# Side-chain substitutions in a minibinder against a fungal E2 enzyme

## Sequences and site

Target, an E2 ubiquitin-conjugating enzyme from Basidiomycota: MSKPGTPSNSNTLLLRRQLTELTKRPVEGFSAGLVDENNLYEWEILVIGPADTLYEGGFFKARLTFPPEFPLLPPKMRFITPMWHPNIYPDGTVCVSILHAPGDDQYGYEDAGERWMPVHTVESILVSVISLLSSDSPNLDSPANVDAAKEVRTDLEVYKKKVRRLVRRSAEEAFD

Starting design, a 65-residue minibinder: GLSLEEQIRQTRARAQDLRRQLLDNMRRKKAGLDATDAEQRRITAQGFAAMHRLMRLQREWRRQQ

The site centered on a β-sheet face carrying the target's Ser31, Leu46, Ile48 and Phe59. It was bordered on one side by loops bearing Gly49, Asp52, Glu56 and Gly57, and on another by the end of a helix and the C-terminal tail, including Phe175. The binder lay across it with two helices, helix 1 toward the tail and loops and helix 2 over the sheet.

All structures and binding effects described here were computed, and none was measured. Each round applied substitutions to the reference, the best design up to that point.

## The sheet face and the C-terminal tail

In round 1, M26V/F48K came out behind the starting design in the prediction. The binder's Met26, on helix 1, had rested against target Gly57, while its Phe48, on helix 2, had covered target Gly29, Phe30, Ser31, Leu46 and Ile48. The variant could not be placed reliably. A charged lysine is probably ill suited to that largely nonpolar patch, although the shortening at position 26 may also have mattered.

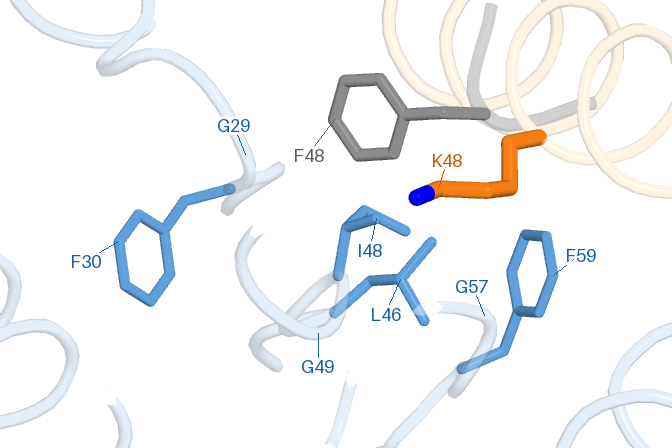
F48K near target Phe30, Leu46 and Ile48, with the old side chain gray, the new one orange and target residues blue. Throughout, dashed lines are the polar contacts of just the one model drawn; the text counts only contacts that most of the models share.

The calculation disfavored A15F/R19A/L23K in round 2. On binder helix 1, Ala15 and Arg19 had both touched target Phe175, Arg19 had hydrogen-bonded to the target's Glu172 backbone, and Leu23 had lain against target Arg168 and Glu172. No dependable pose emerged. Crowding at 15, lost reach at 19 and a positive charge near the target's Arg168 were all possible causes.

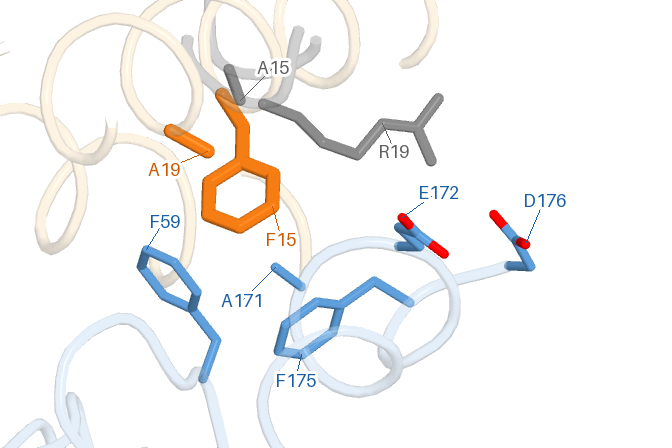
R19A and A15F beside target Ala171, Glu172 and Phe175.

Round 3, R19S/L22Y/H52Y, also fell behind in the prediction, leaving the binding mode uncertain. Serine was probably too short to maintain the contacts of binder Arg19. Bulkier tyrosines replaced Leu22, which had met target Phe59, and His52 on helix 2, which had hydrogen-bonded to target Ser31. Their separate effects could not be resolved.

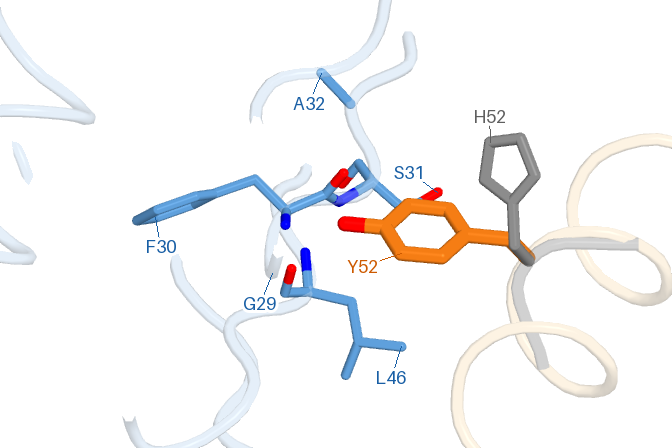
H52Y, with the variant laid onto the earlier design's pose, near target Phe30, Ser31 and Ala32.

A15Y/Q16N was disfavored by the calculation in round 4. Both binder positions had faced target Phe175, Ala15 through close packing and Gln16 through a backbone hydrogen bond. The model settled on no clear arrangement. As in round 2, a ring at 15 may have lacked room, and the shorter asparagine may not have reached the backbone.

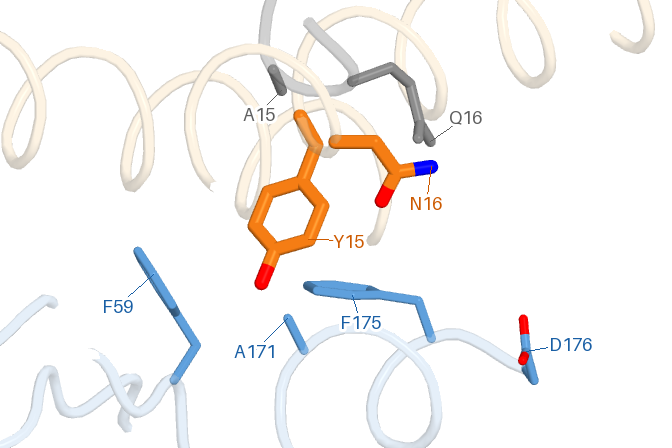
A15Y and Q16N near target Phe175 and Asp176.

## Helix 2 and the flanking contacts

In round 5, L23E/M51F/M55N came out about level with the reference in the prediction. On binder helix 2, Phe51 kept the methionine's contact with target Phe175 and added Leu46 and Lys61. Asn55, however, only grazed target Glu44, where Met55 had packed against both Glu44 and Leu46. Binder Glu23 gave up the leucine's contacts and merely brushed target Phe59 and Ala171.

The pose shifted, bringing binder Arg12 onto target Phe175 and drawing binder Arg19 away from target Glu172. Gains and losses apparently offset each other, and the starting design remained the reference.

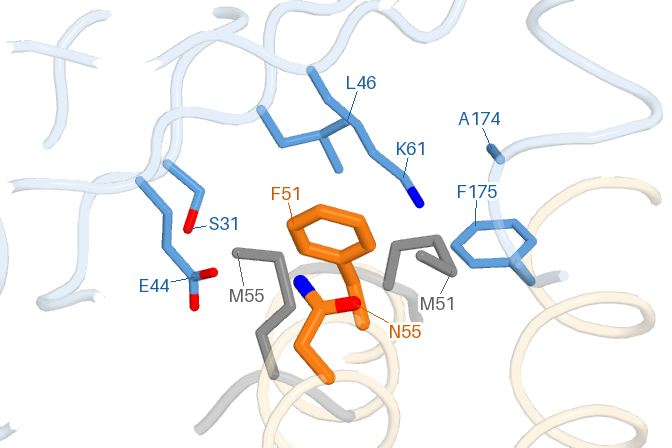
M51F and M55N among target Glu44, Leu46, Lys61 and Phe175.

The prediction put M26Y/H52L behind in round 6, without a trustworthy pose. Leucine could not reproduce the hydrogen bond from binder His52 to target Ser31, and a rigid tyrosine may have fitted poorly where the flexible Met26 had met target Gly57. Either could have accounted for the loss.

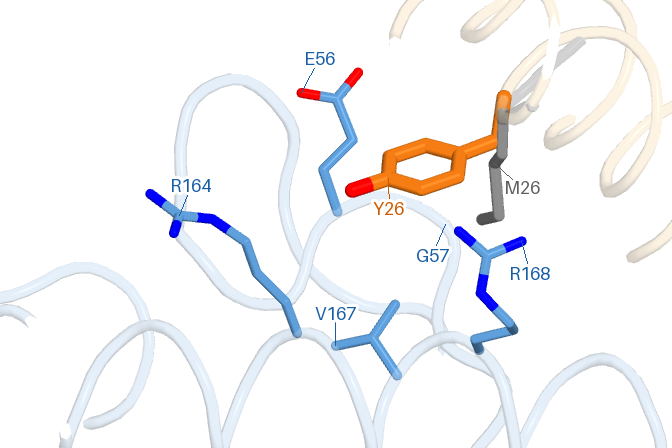
M26Y, with the variant laid onto the earlier design's pose, near target Glu56, Gly57 and Arg168.

Round 7 introduced M26A/F48Y, which the calculation disfavored. Alanine removed most of the binder side chain that had reached target Gly57. Tyrosine preserved the ring at binder position 48 but added a hydroxyl, which may have been costly to bury near target Leu46 and Ile48. The complex was too uncertain to distinguish these explanations.

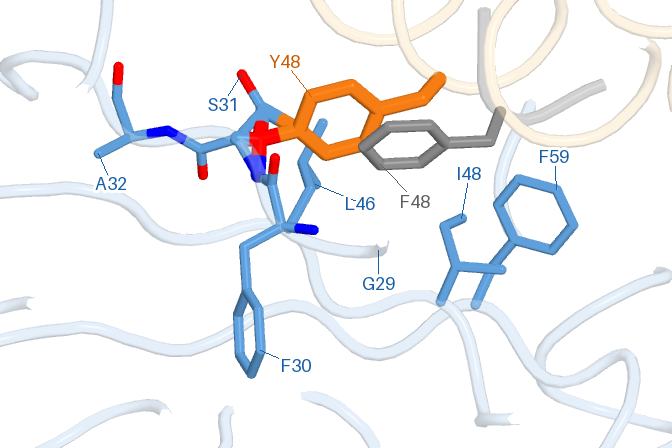
F48Y over target Phe30, Ser31, Leu46 and Ile48.

A15E/Q16T/L22A came out behind in the round 8 prediction and yielded no convincing placement. On the binder, it put an acid at 15 near the target's acidic C-terminus, shortened the hydrogen-bonding side chain at 16, and trimmed the leucine that had touched target Phe59. Each could plausibly have loosened helix 1.

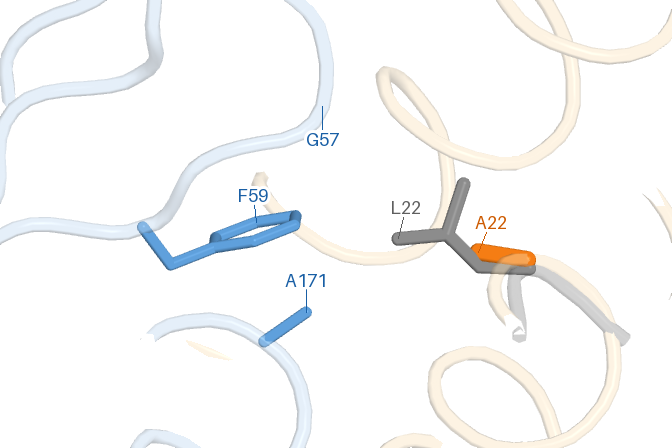
L22A, with the variant laid onto the earlier design's pose, near target Gly57, Phe59 and Ala171.

In round 9 the calculation disfavored R41K/R56Q/R62F. Arg41, on binder helix 2, had formed salt bridges with target Asp52 and Glu56, whereas binder Arg56 and Arg62 had only skimmed the surface. Lysine kept the charge at 41, but the other substitutions reduced the positive charge facing a rather acidic site. With no well-defined pose, the cause remained unclear.

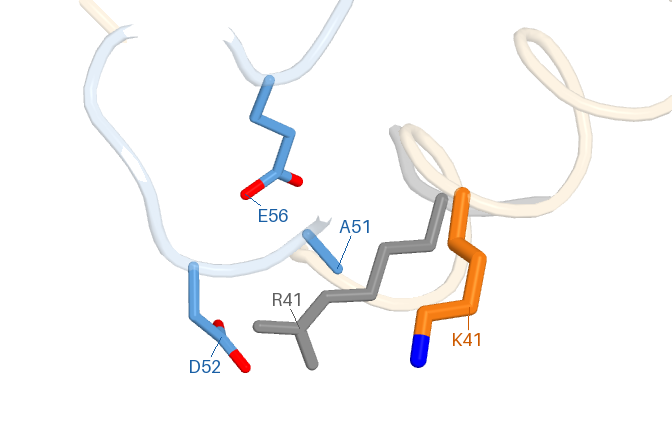
R41K beside target Ala51, Asp52 and Glu56.

M51Q alone, in round 10, was behind in the prediction. Binder Met51 had packed against target Phe175, and with a polar amide of similar length in its place the binder could not be positioned with confidence. In this background, the methionine's nonpolar contact appeared to be worth more than anything glutamine offered.

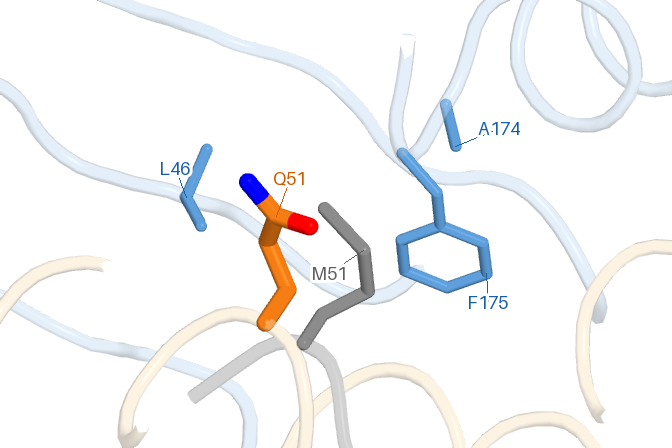
M51Q near target Leu46, Ala174 and Phe175.

The calculation likewise disfavored G47K/F48K/R59M in round 11, and the pose was unresolved. Binder Gly47 had lain lightly against target Phe59 and Phe175, and binder Arg59 had brushed the region from target Ala32 to Glu37. Losing the binder's Phe48 was the likeliest problem, as neighboring lysines now faced a hydrophobic surface, but that substitution was never tested alone.

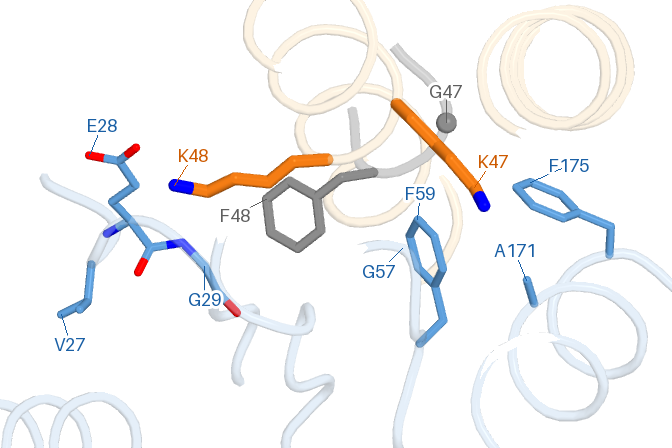
F48K and G47K near target Gly29, Phe59 and Phe175.

## The loop rim and the surface around target Phe59

In round 12, M26R came out far ahead in the prediction and became the reference. Where binder Met26 had simply leaned on target Gly57, arginine hydrogen-bonded to the backbone of target Gly49. The pose shifted: binder Arg12 engaged target Phe175, binder Arg19 exchanged the target's Glu172 backbone for that of Gly57, and binder Leu22 left target Phe59.

A long, positively charged hydrogen-bond donor plausibly suited this rim of exposed carbonyls and nearby acids. The valine, tyrosine and alanine tried earlier, each alongside another substitution, lacked that combination.

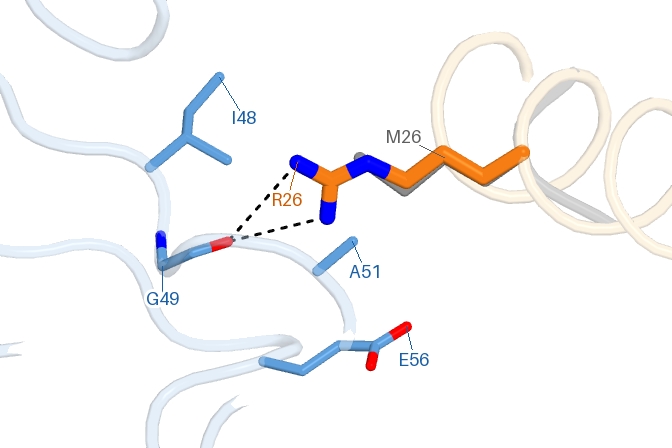
M26R, with the old binder laid onto the new pose, near target Ile48, Gly49, Ala51 and Glu56.

Q16R/R19F/M51Q was favored by the calculation in round 13 and was carried forward with Arg26. Binder Arg16 stayed against target Phe175, as glutamine had. Binder Phe19 gave up the hydrogen bond to target Gly57 but nestled among target Phe59, Ala171 and Phe175, a nonpolar cluster suited to a ring. Binder Gln51 retained the methionine's contacts with target Phe59 and Phe175, reached Leu46 and hydrogen-bonded to the Ala174 backbone. Binder Leu22 and Leu23 also settled onto target Ile48 and Gly57, respectively.

M51Q had been disfavored alone in round 10. The altered pose and neighbors may have made it useful, or the other substitutions may have outweighed its cost.

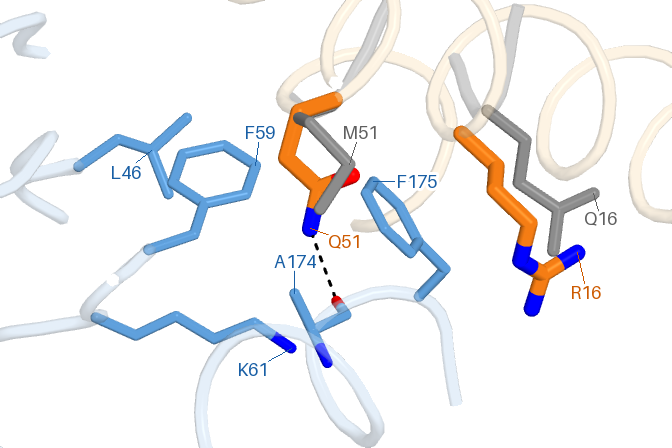
M51Q and Q16R near target Leu46, Phe59, Ala174 and Phe175.

Round 14, F48W, came out far behind in the prediction. The binder's tryptophan kept much of the phenylalanine's footprint, reached target Pro26 and hydrogen-bonded to the backbone of target Val27 and Phe30, but lost target Gly29 and Phe59. The pose moved, and binder Arg16 and Arg26 formed salt bridges with target Asp176 and Glu28, respectively. Meanwhile, binder Leu22 left target Ile48, and binder Gln51 lost target Phe59 and its bond to Ala174. The larger ring seemingly displaced a close fit that the new polar contacts could not replace.

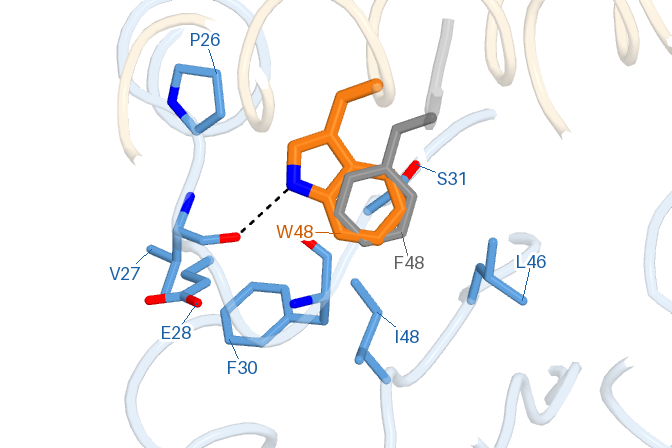
F48W among target Pro26, Val27, Phe30, Leu46 and Ile48.

Q21R made no appreciable difference to the prediction in round 15. Neither glutamine nor arginine at this helix 1 position of the binder had a lasting contact with the target, and the reference was unchanged.

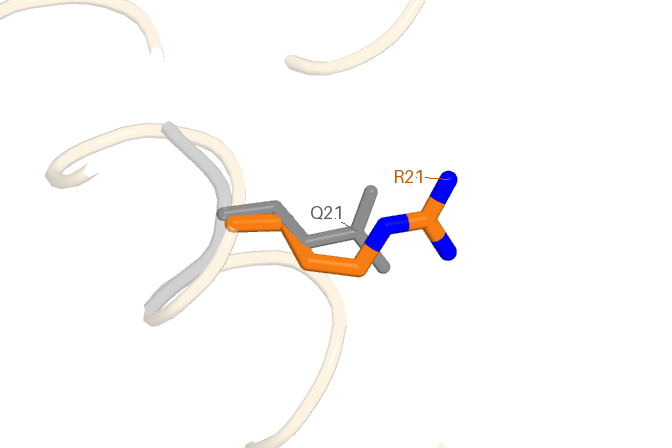
Q21R, with no target residue close enough to be drawn.

In round 16, Q21R/G47T was favored by the calculation and became the reference. Binder Arg21 again stayed clear of the target. Binder Gly47 had made no persistent contact in the preceding reference, whereas threonine packed against target Phe59. Since Q21R alone had been neutral, the gain most likely came from Thr47, whose compact side chain may have filled a gap beside the ring.

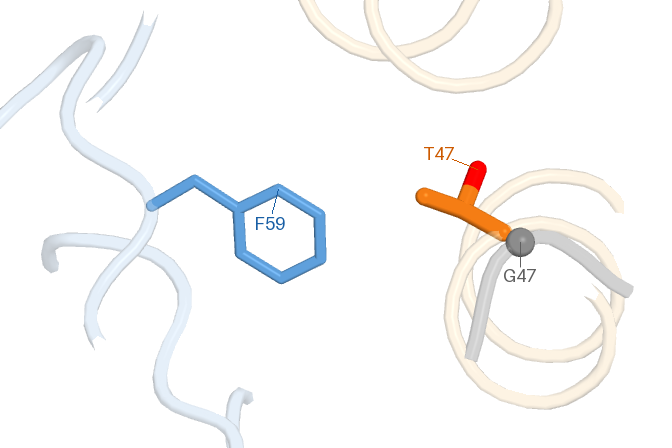
G47T against target Phe59.

## The complete interface

The best design came from round 16 and carried Q16R/R19F/Q21R/M26R/G47T/M51Q. It was far ahead of the starting design in the prediction, and its interface was modelled with confidence.

Final sequence: GLSLEEQIRQTRARARDLFRRLLDNRRRKKAGLDATDAEQRRITAQTFAAQHRLMRLQREWRRQQ

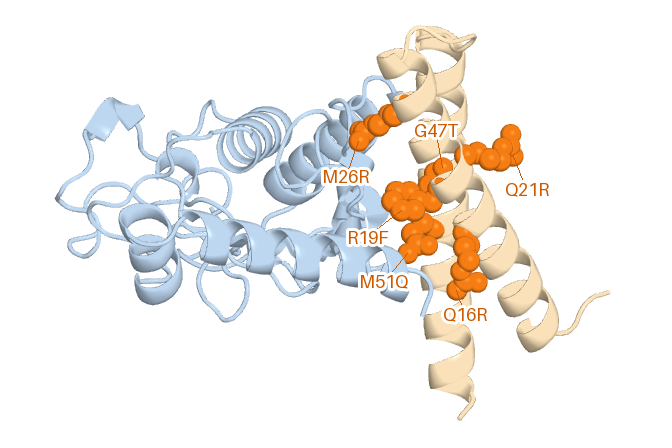
The whole final complex, with the target pale blue, the binder pale orange and side chains that differ from the start shown as orange spheres.

## What the target wants from a binder

The predictions favored close nonpolar packing over target Leu46, Ile48, Phe59 and Phe175. On the binder, this came chiefly from phenylalanines at 19 and 48, supported by Leu22, Leu54, Met55 and a compact threonine at 47. Binder Arg12, Ala15 and Arg16 also lay against the target's Phe175.

Around that core, the predictions favored polar side chains that reached the target's backbone and acids. The clearest case was binder Arg26, bonded to target Gly49. Binder Lys30 paired with target Asp52 and Glu56, binder Arg59 with target Glu44, and binder His52 bonded to target Ser31. Binder Gln51 and Gln58 reached the backbone of target Ala174 and Asp176, respectively, although glutamine at 51 was favored only in combination. Binder position 21 accepted either residue tried.

The substitution most clearly to be avoided was tryptophan at binder position 48. Lysine or tyrosine there, large or acidic residues at 15, short residues at 19 and replacements for His52 also appeared only in disfavored designs, though always with other substitutions, so the computed evidence against them was weaker.